Antibody Fv design against a Chloroflexota HicA family toxin

The target is an addiction module toxin of the HicA family: MTRLPQIKGDRLVKALQKKDWYIDRSHGSHVIMRNDNKPGSKVVIPVHNKPIKPGILSNILKTTELTIEEIKGLL

The starting Fv is: VH: EVQLVESGGGLVQPGGSLRLSCAASGYVYKSSAFHWVRQAPGKGLEWVGYNRESEGETNYNEKFKGRFTISSDKSKNTAYLQMNSLRAEDTAVYYCSRNHLSFPFAYWGQGTLVTVSS VL: DIQMTQSPSSLSASVGDRVTITCRASQAVYIFLAWYQQKPGKAPKLLIYSADDLRTGVPSRFSGSGSGTDFTLTISSLQPEDFATYYCQEAYGDPATFGQGTKVEIK

Modelled complex:
Amino acid sequence: MTRLPQIKGDRLVKALQKKDWYIDRSHGSHVIMRNDNKPGSKVVIPVHNKPIKPGILSNILKTTELTIEEIKGLL
Amino acid sequence: EVQLVESGGGLVQPGGSLRLSCAASGYVYKSSAFHWVRQAPGKGLEWVGYNRESEGETNYNEKFKGRFTISSDKSKNTAYLQMNSLRAEDTAVYYCSRNHLSFPFAYWGQGTLVTVSS
Amino acid sequence: DIQMTQSPSSLSASVGDRVTITCRASQAVYIFLAWYQQKPGKAPKLLIYSADDLRTGVPSRFSGSGSGTDFTLTISSLQPEDFATYYCQEAYGDPATFGQGTKVEIK
């Protein structure tokens, strides 16, 4: 059973920036990130003070093609 | 090395028009935007707007919308700021700037001075 | 639009002093805050992005802190070359907004 970590959105944004994801724009408490090495890709990151909900985090990991271990190493 | 060179500044009368250019060289990623930022003498920095050529996207500070037009020419790697109906308060050094990934204004040109005076 | 308010507007300090500049946003910008240094006659230079990440090549005496609405730039031991005006800038909203600047003068 894979257990997803408790990660706040602002920490995840910083981790993704280290993997060439950049902030495209923001809407309210959400940030849209893109990566030029993955054309057409984008992720939406909630940047609340609460950890990202597991379902949202799982979808972000799938879209970015990053593992939990890779993200933890960037935190 | 990324370099940005602004040109086209000068003296213009109120109500006049002027087109500024920002010639870019060096590597930037495809979705990087050309930003225009101005600074009146002795004053702070004021964002004018940007053009992101890869998306065909242009956005303006509402203060300038309708008078200023931002565009670019991909073949020349050059951005433009067309300024119309100029006023004395538009007197400033105009900078071109580009983001690098998520670094907002990472690269800056030297600026070009626009003076609007009767 | 987000309003960015810097404090103080100017200060004088001696070489070796610890200098602190604050920036307050009119609404939450979370961590999306940058700091710039500008010397007379020169373009601004990015020092810090994402509130506390130091740009490569910037001396380690510069640091940033804060999140949400309240942010701080600190120079731990002021050097003669740090005479400049410093700006914060929110990278969260549209349009991007700069603070009014803080002029640091060396005694």

The site spans a helical stretch from D10 to K18, strand residues including Y22 to H27, V31 and R34, and loop residues including G28, S29 and V47 to N49. Binder residues carry H: for heavy or L: for light and are numbered sequentially along each chain; target residues have no prefix. All structures and effects here come from structure prediction, with no binding measured.

The first mutant carries L:Y92L in CDR-L3, where the tyrosine rests on S26 and G28 and hydrogen-bonds to the G28 and S29 backbone. There is reason to expect that binding is neither stronger nor weaker, so the starting design remains the running best. Leucine keeps only the packing and backbone hydrogen bond to S26, suggesting that the other contacts add little.

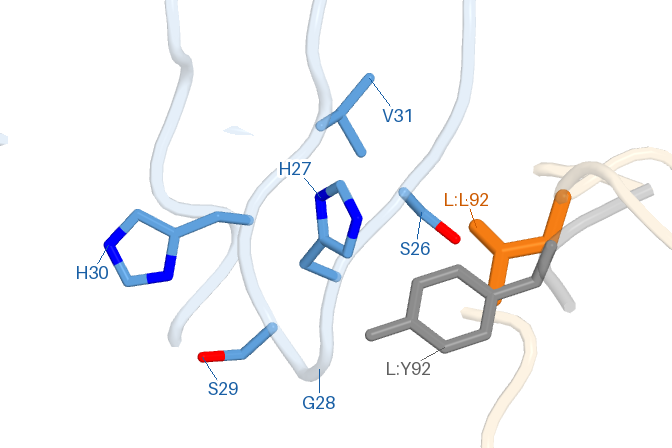
L:Y92L beside S26, G28 and S29, with the old side chain gray, the new one orange and target residues blue. These views use one predicted model apiece and draw its polar contacts as dashes; the text goes by what most predictions agree on, which may be fewer bonds.

L:S50Y and L:D53Y alter CDR-L2. The serine hydrogen-bonds to Q17 and, through its backbone, K14; the aspartate forms a salt bridge with K14. With the running best as the baseline, the pair sharply lowers predicted affinity and is dropped. No reliable pose emerges. Two rings may crowd the helix, and a charge partner for K14 is gone.

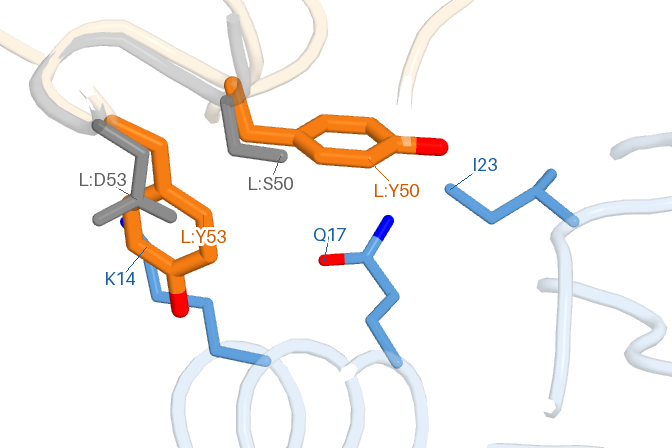
L:S50Y and L:D53Y overlaid on the earlier pose near K14 and Q17.

Another mutant combines L:S50Q with L:I31T, replacing that same serine and a CDR-L1 isoleucine lying against D10 and K14. For this binder, the pair is predicted to help binding and becomes the running best. Threonine keeps both contacts and may suit these charged neighbors better. Glutamine retains the hydrogen bonds and also packs on K14 and Q17. Elsewhere, L:Y30 and L:F32 reach D10 and L:D53 pairs with K18, while H:E55 loses its salt bridge to R34. Neither edit can be credited alone.

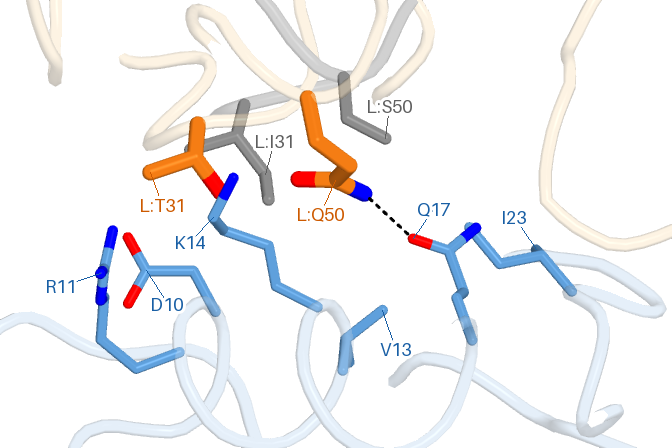
L:I31T and L:S50Q with D10, K14 and Q17.

H:E55N, H:S102T and L:D52R come together. The CDR-H2 glutamate pairs with R25 near the like-charged D24, the CDR-H3 serine touches Q17, and the aspartate pairs with K14. There is reason to expect much weaker binding, and the edits are discarded. The model cannot place the mutant confidently. Arginine facing K14 plausibly turns attraction into repulsion, though the other edits may contribute.

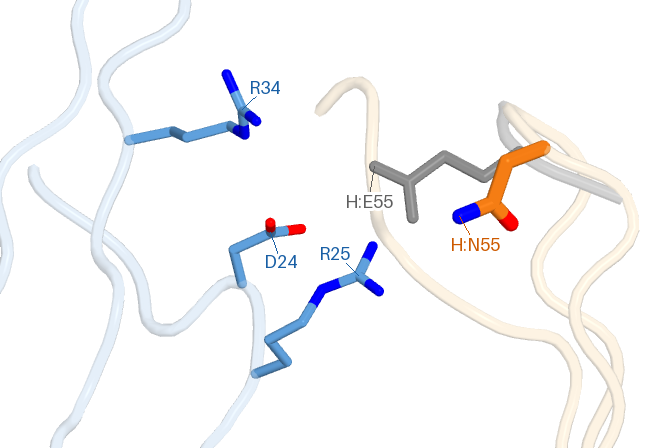
H:E55N overlaid on the earlier pose near D24, R25 and R34.

H:E55W and H:S102N again replace the partners of R25 and Q17. Against the running best, they greatly lower computed affinity and are not kept. The pose is uncertain. Tryptophan may be too bulky beside R25, or the space by Q17 may accept nothing larger than serine.

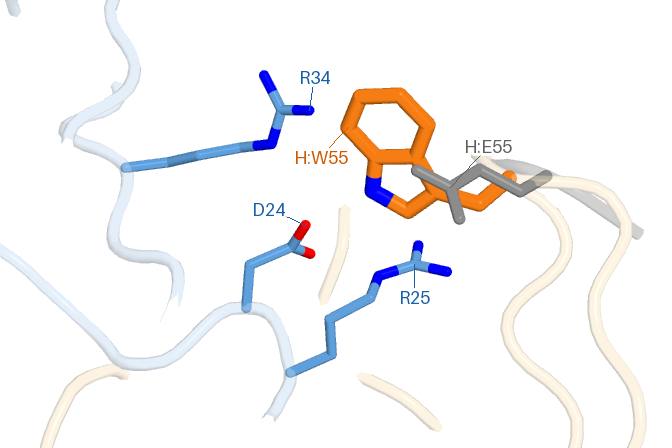
H:E55W overlaid on the earlier pose near D24 and R25.

L:Y30F and L:F32W change the CDR-L1 aromatics. The tyrosine covers D10 and V47 to N49, while the phenylalanine sits among D10, V13, I23 and V47. The pair is predicted to hinder binding severely and is dropped. With no dependable pose, the cause is a guess: tryptophan may overfill the largely hydrophobic patch, or the tyrosine hydroxyl may matter.

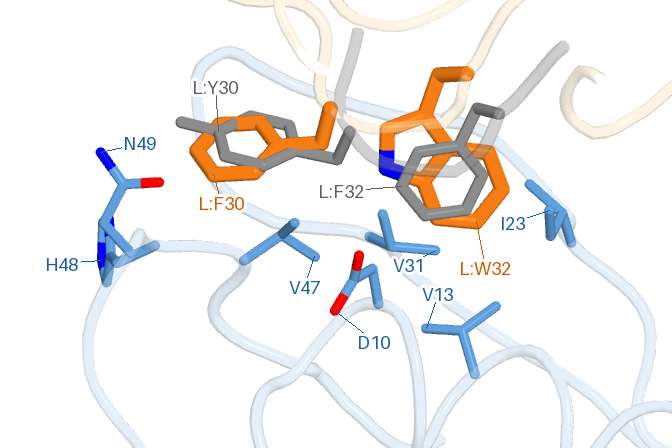
L:Y30F and L:F32W with D10, V13, I23 and V47 to N49.

L:Y30H replaces the same tyrosine, alongside L:D53Q at the aspartate bridging K14 and K18. Binding is expected to be far weaker, so the running best stands. No convincing complex forms in the model. Histidine offers less surface to the V47 loop and glutamine lacks the charge for the lysines; either could be responsible.

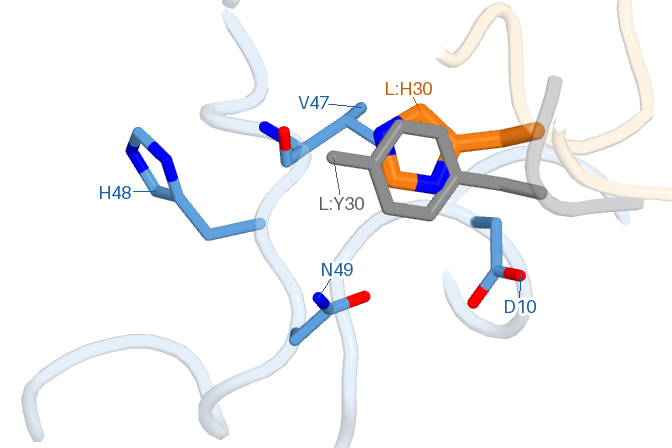
L:Y30H with D10, V47, H48 and N49.

L:T31E and L:Y92H replace the threonine against D10 and K14 and a tyrosine that now only grazes S26, G28 and S29. Relative to the running best, they lower predicted affinity steeply and are set aside. The placement is unreliable. Glutamate could be repelled by D10 despite the nearby K14, and histidine may be too polar for a position that tolerates leucine.

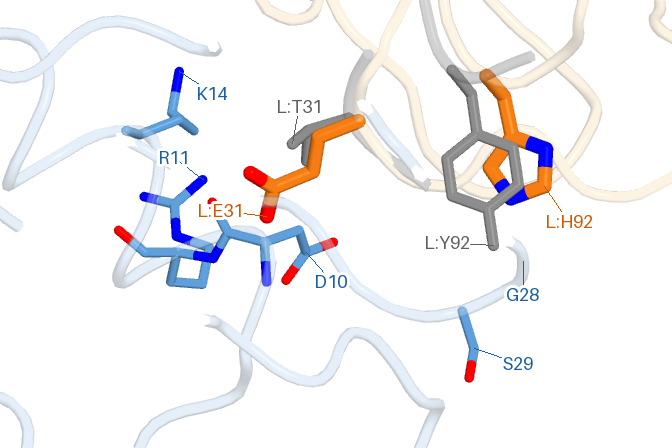
L:T31E and L:Y92H overlaid on the earlier pose near D10, K14, G28 and S29.

H:E57S and L:F32N change a glutamate in marginal contact with R25 and the phenylalanine on V13, I23 and V47. For this binder, they hinder modelled binding heavily and are discarded. No trustworthy pose results. Small, polar asparagine probably covers the hydrophobic patch poorly, although the lost acid may also count.

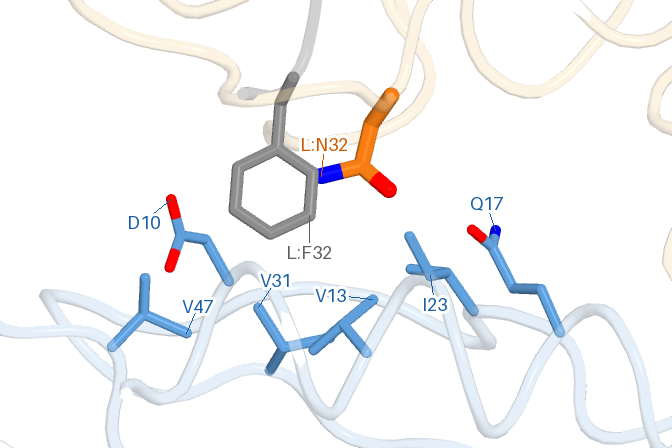
L:F32N with V13, I23, V31 and V47.

H:S31E and L:Y92F replace a CDR-H1 serine resting on Y22 and the lightly engaged CDR-L3 tyrosine. There is reason to expect stronger binding, and this becomes the running best. Phenylalanine packs on V47, a natural partner for a nonpolar ring. Glutamate lies against D24, an unpromising meeting of like charges, so the ring is the likelier source of the gain, though it is not tested alone.

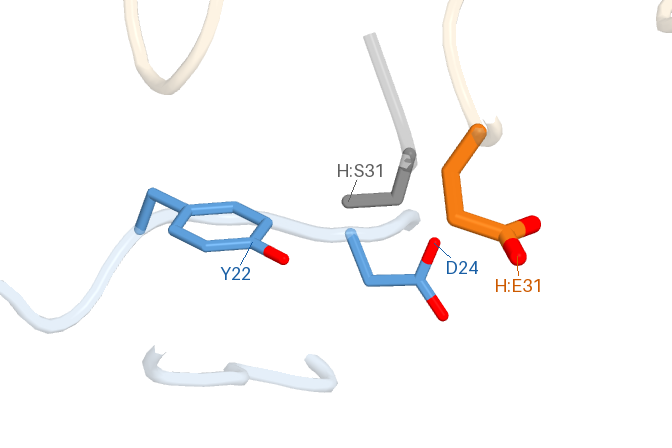
H:S31E with Y22 and D24.

H:E31S, H:E55D and L:P95T follow. The first glutamate abuts D24, the second pairs with R25, and the proline has no persistent target contact. With the running best as the baseline, the three raise predicted affinity and are carried forward. Serine hydrogen-bonds to D24, aspartate keeps the R25 salt bridge, and threonine makes no lasting contact; L:Y30 loses touch with N49. Relief of repulsion at D24 is a plausible reason, but the edits are not separated.

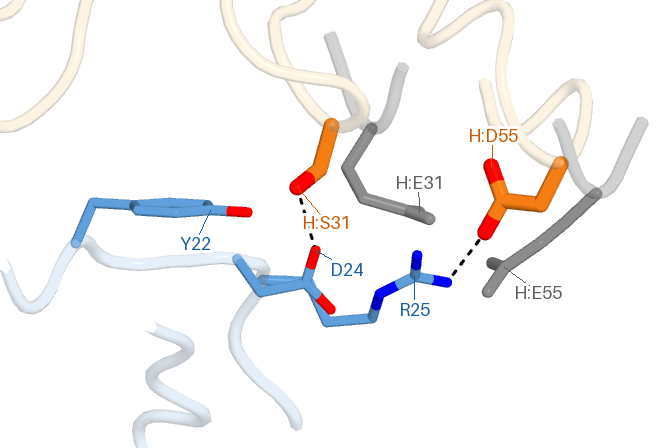
H:E31S and H:E55D with Y22, D24 and R25.

H:Y29L and L:Q50S replace a CDR-H1 tyrosine packed on Y22 and the glutamine lying along K14 and Q17. They are predicted to hinder binding greatly and are dropped. Leucine still touches Y22, and serine keeps both hydrogen bonds but no longer packs on Q17. Lost aromatic contact and reduced helix coverage may matter, yet these small changes do not fully explain so large a drop.

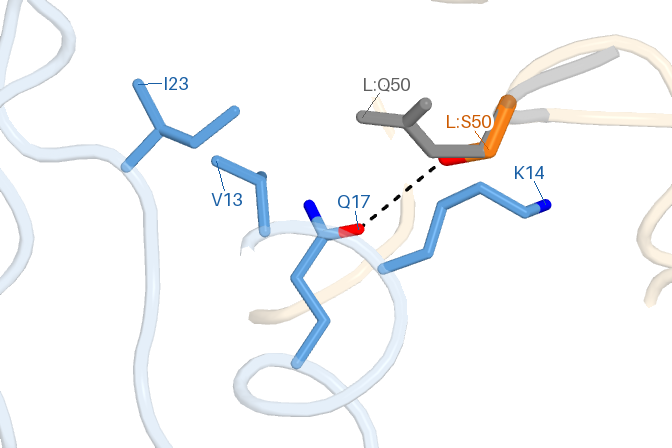
L:Q50S with K14 and Q17.

H:R52Y replaces a CDR-H2 arginine pressed against the like-charged R25. There is reason to expect that it makes binding stronger, and it joins the running best. Tyrosine packs on D24 and R25 and hydrogen-bonds to the D24 backbone. H:S31 gains a hydrogen bond to R34, and H:E57 packs on and hydrogen-bonds to H27. This single edit probably works by exchanging repulsion for a neutral ring that lies comfortably against arginine.

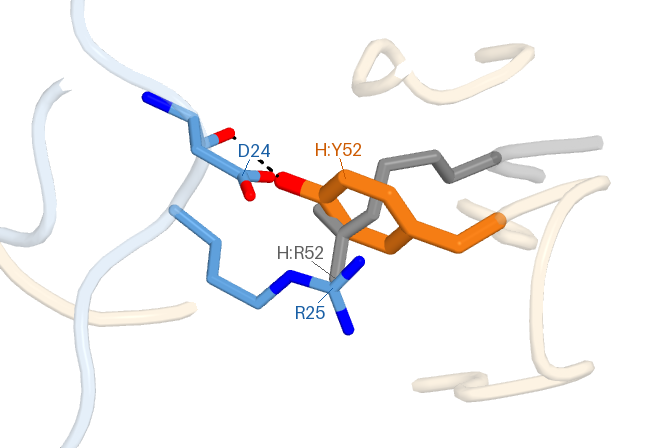
H:R52Y with D24 and R25.

H:D55N removes the charge from a salt bridge with R25. It keeps predicted affinity about at baseline, and the aspartate stays. Asparagine hydrogen-bonds to R25 instead, while H:S31 loses its bond to R34 and both H:S31 and H:Y52 stop packing on D24. A short polar group seems sufficient here, which hints that asparagine was not the main problem in the earlier triple mutant.

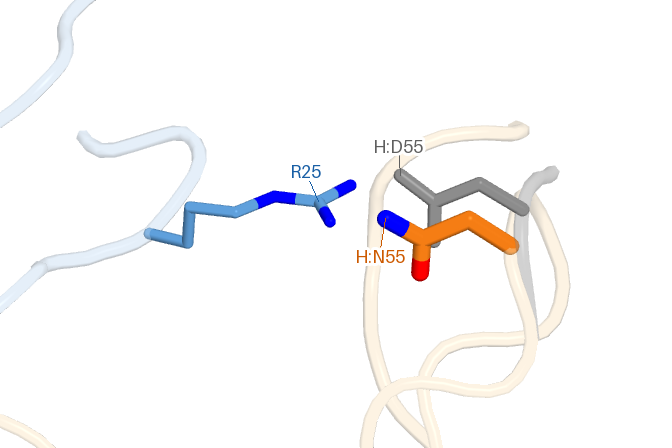
H:D55N with R25.

H:S54D changes a CDR-H2 serine that only brushes R25. For this binder, it is predicted to be binding-neutral and is not kept. The aspartate forms a salt bridge with R25, but that arginine already has acidic partners, so another probably adds little.

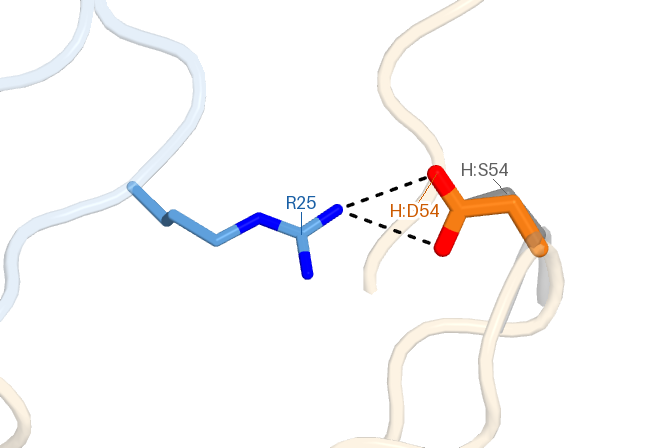
H:S54D with R25.

H:D55E, H:L101F and L:D53G replace an aspartate paired with R25, a CDR-H3 leucine on Y22 and an aspartate paired with K14. There is reason to expect far weaker binding, and the edits are dropped. Glutamate still pairs with R25 and phenylalanine still packs on Y22, but glycine loses the salt bridge. Q17 exchanges its hydrogen bond with L:Q50 for one with H:S102. Weakened contact with the helix is a likely cause: every mutant replacing L:D53 fares badly, though always alongside other edits.

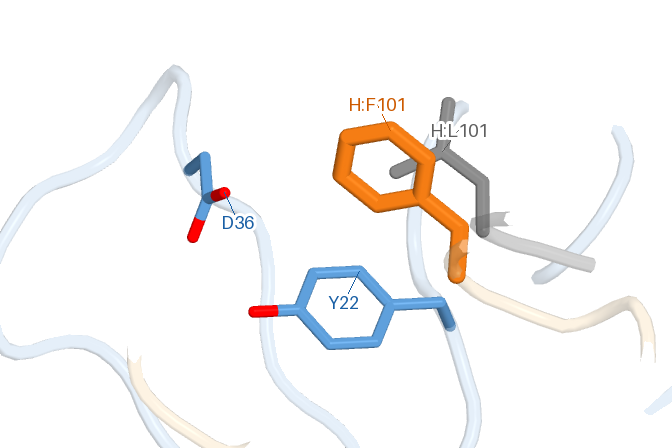
H:L101F with Y22 and D36.

The best design overall carries H:R52Y, H:E55D, L:I31T, L:S50Q, L:Y92F and L:P95T. It is predicted to bind far better than the start, with a confidently modelled interface: VH: EVQLVESGGGLVQPGGSLRLSCAASGYVYKSSAFHWVRQAPGKGLEWVGYNYESDGETNYNEKFKGRFTISSDKSKNTAYLQMNSLRAEDTAVYYCSRNHLSFPFAYWGQGTLVTVSS VL: DIQMTQSPSSLSASVGDRVTITCRASQAVYTFLAWYQQKPGKAPKLLIYQADDLRTGVPSRFSGSGSGTDFTLTISSLQPEDFATYYCQEAFGDTATFGQGTKVEIK

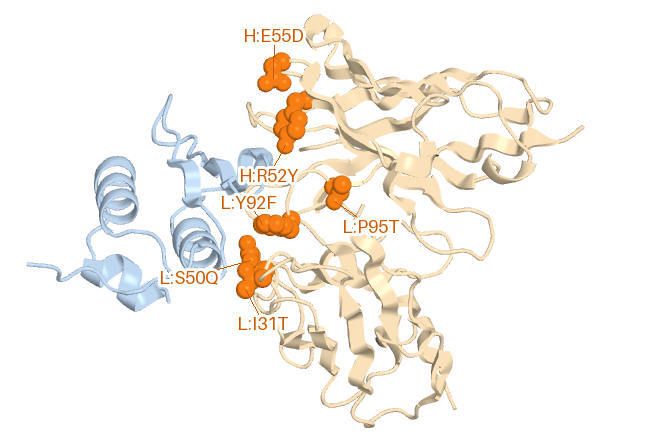
The final complex, with the target pale blue, the binder pale orange and side chains that differ from the start as orange spheres.

On the helix, the predictions favor acids at L:D52 and L:D53 facing K14, glutamine at L:Q50 reaching Q17, and small neutral residues at L:T31 and H:S102. They favor aromatic cover nearby: L:F32 on V13, I23, V31 and V47, L:Y30 along the V47 loop, and L:F92 against V47. Along the strand, they favor H:Y29 and H:L101 near Y22, a small hydrogen-bonding H:S31 by D24, the neutral ring of H:Y52 on R25, a short acid or amide at H:D55, and H:E57 meeting R25 and H27.

The predictions argue against like charges facing R25, K14, D10 or D24, against stripping acids from CDR-L2, and against resizing the CDR-L1 rings. Another acid by R25 brings no computed gain. Most of these preferences come from combined edits; the benefit of H:R52Y is the one gain isolated to a single position.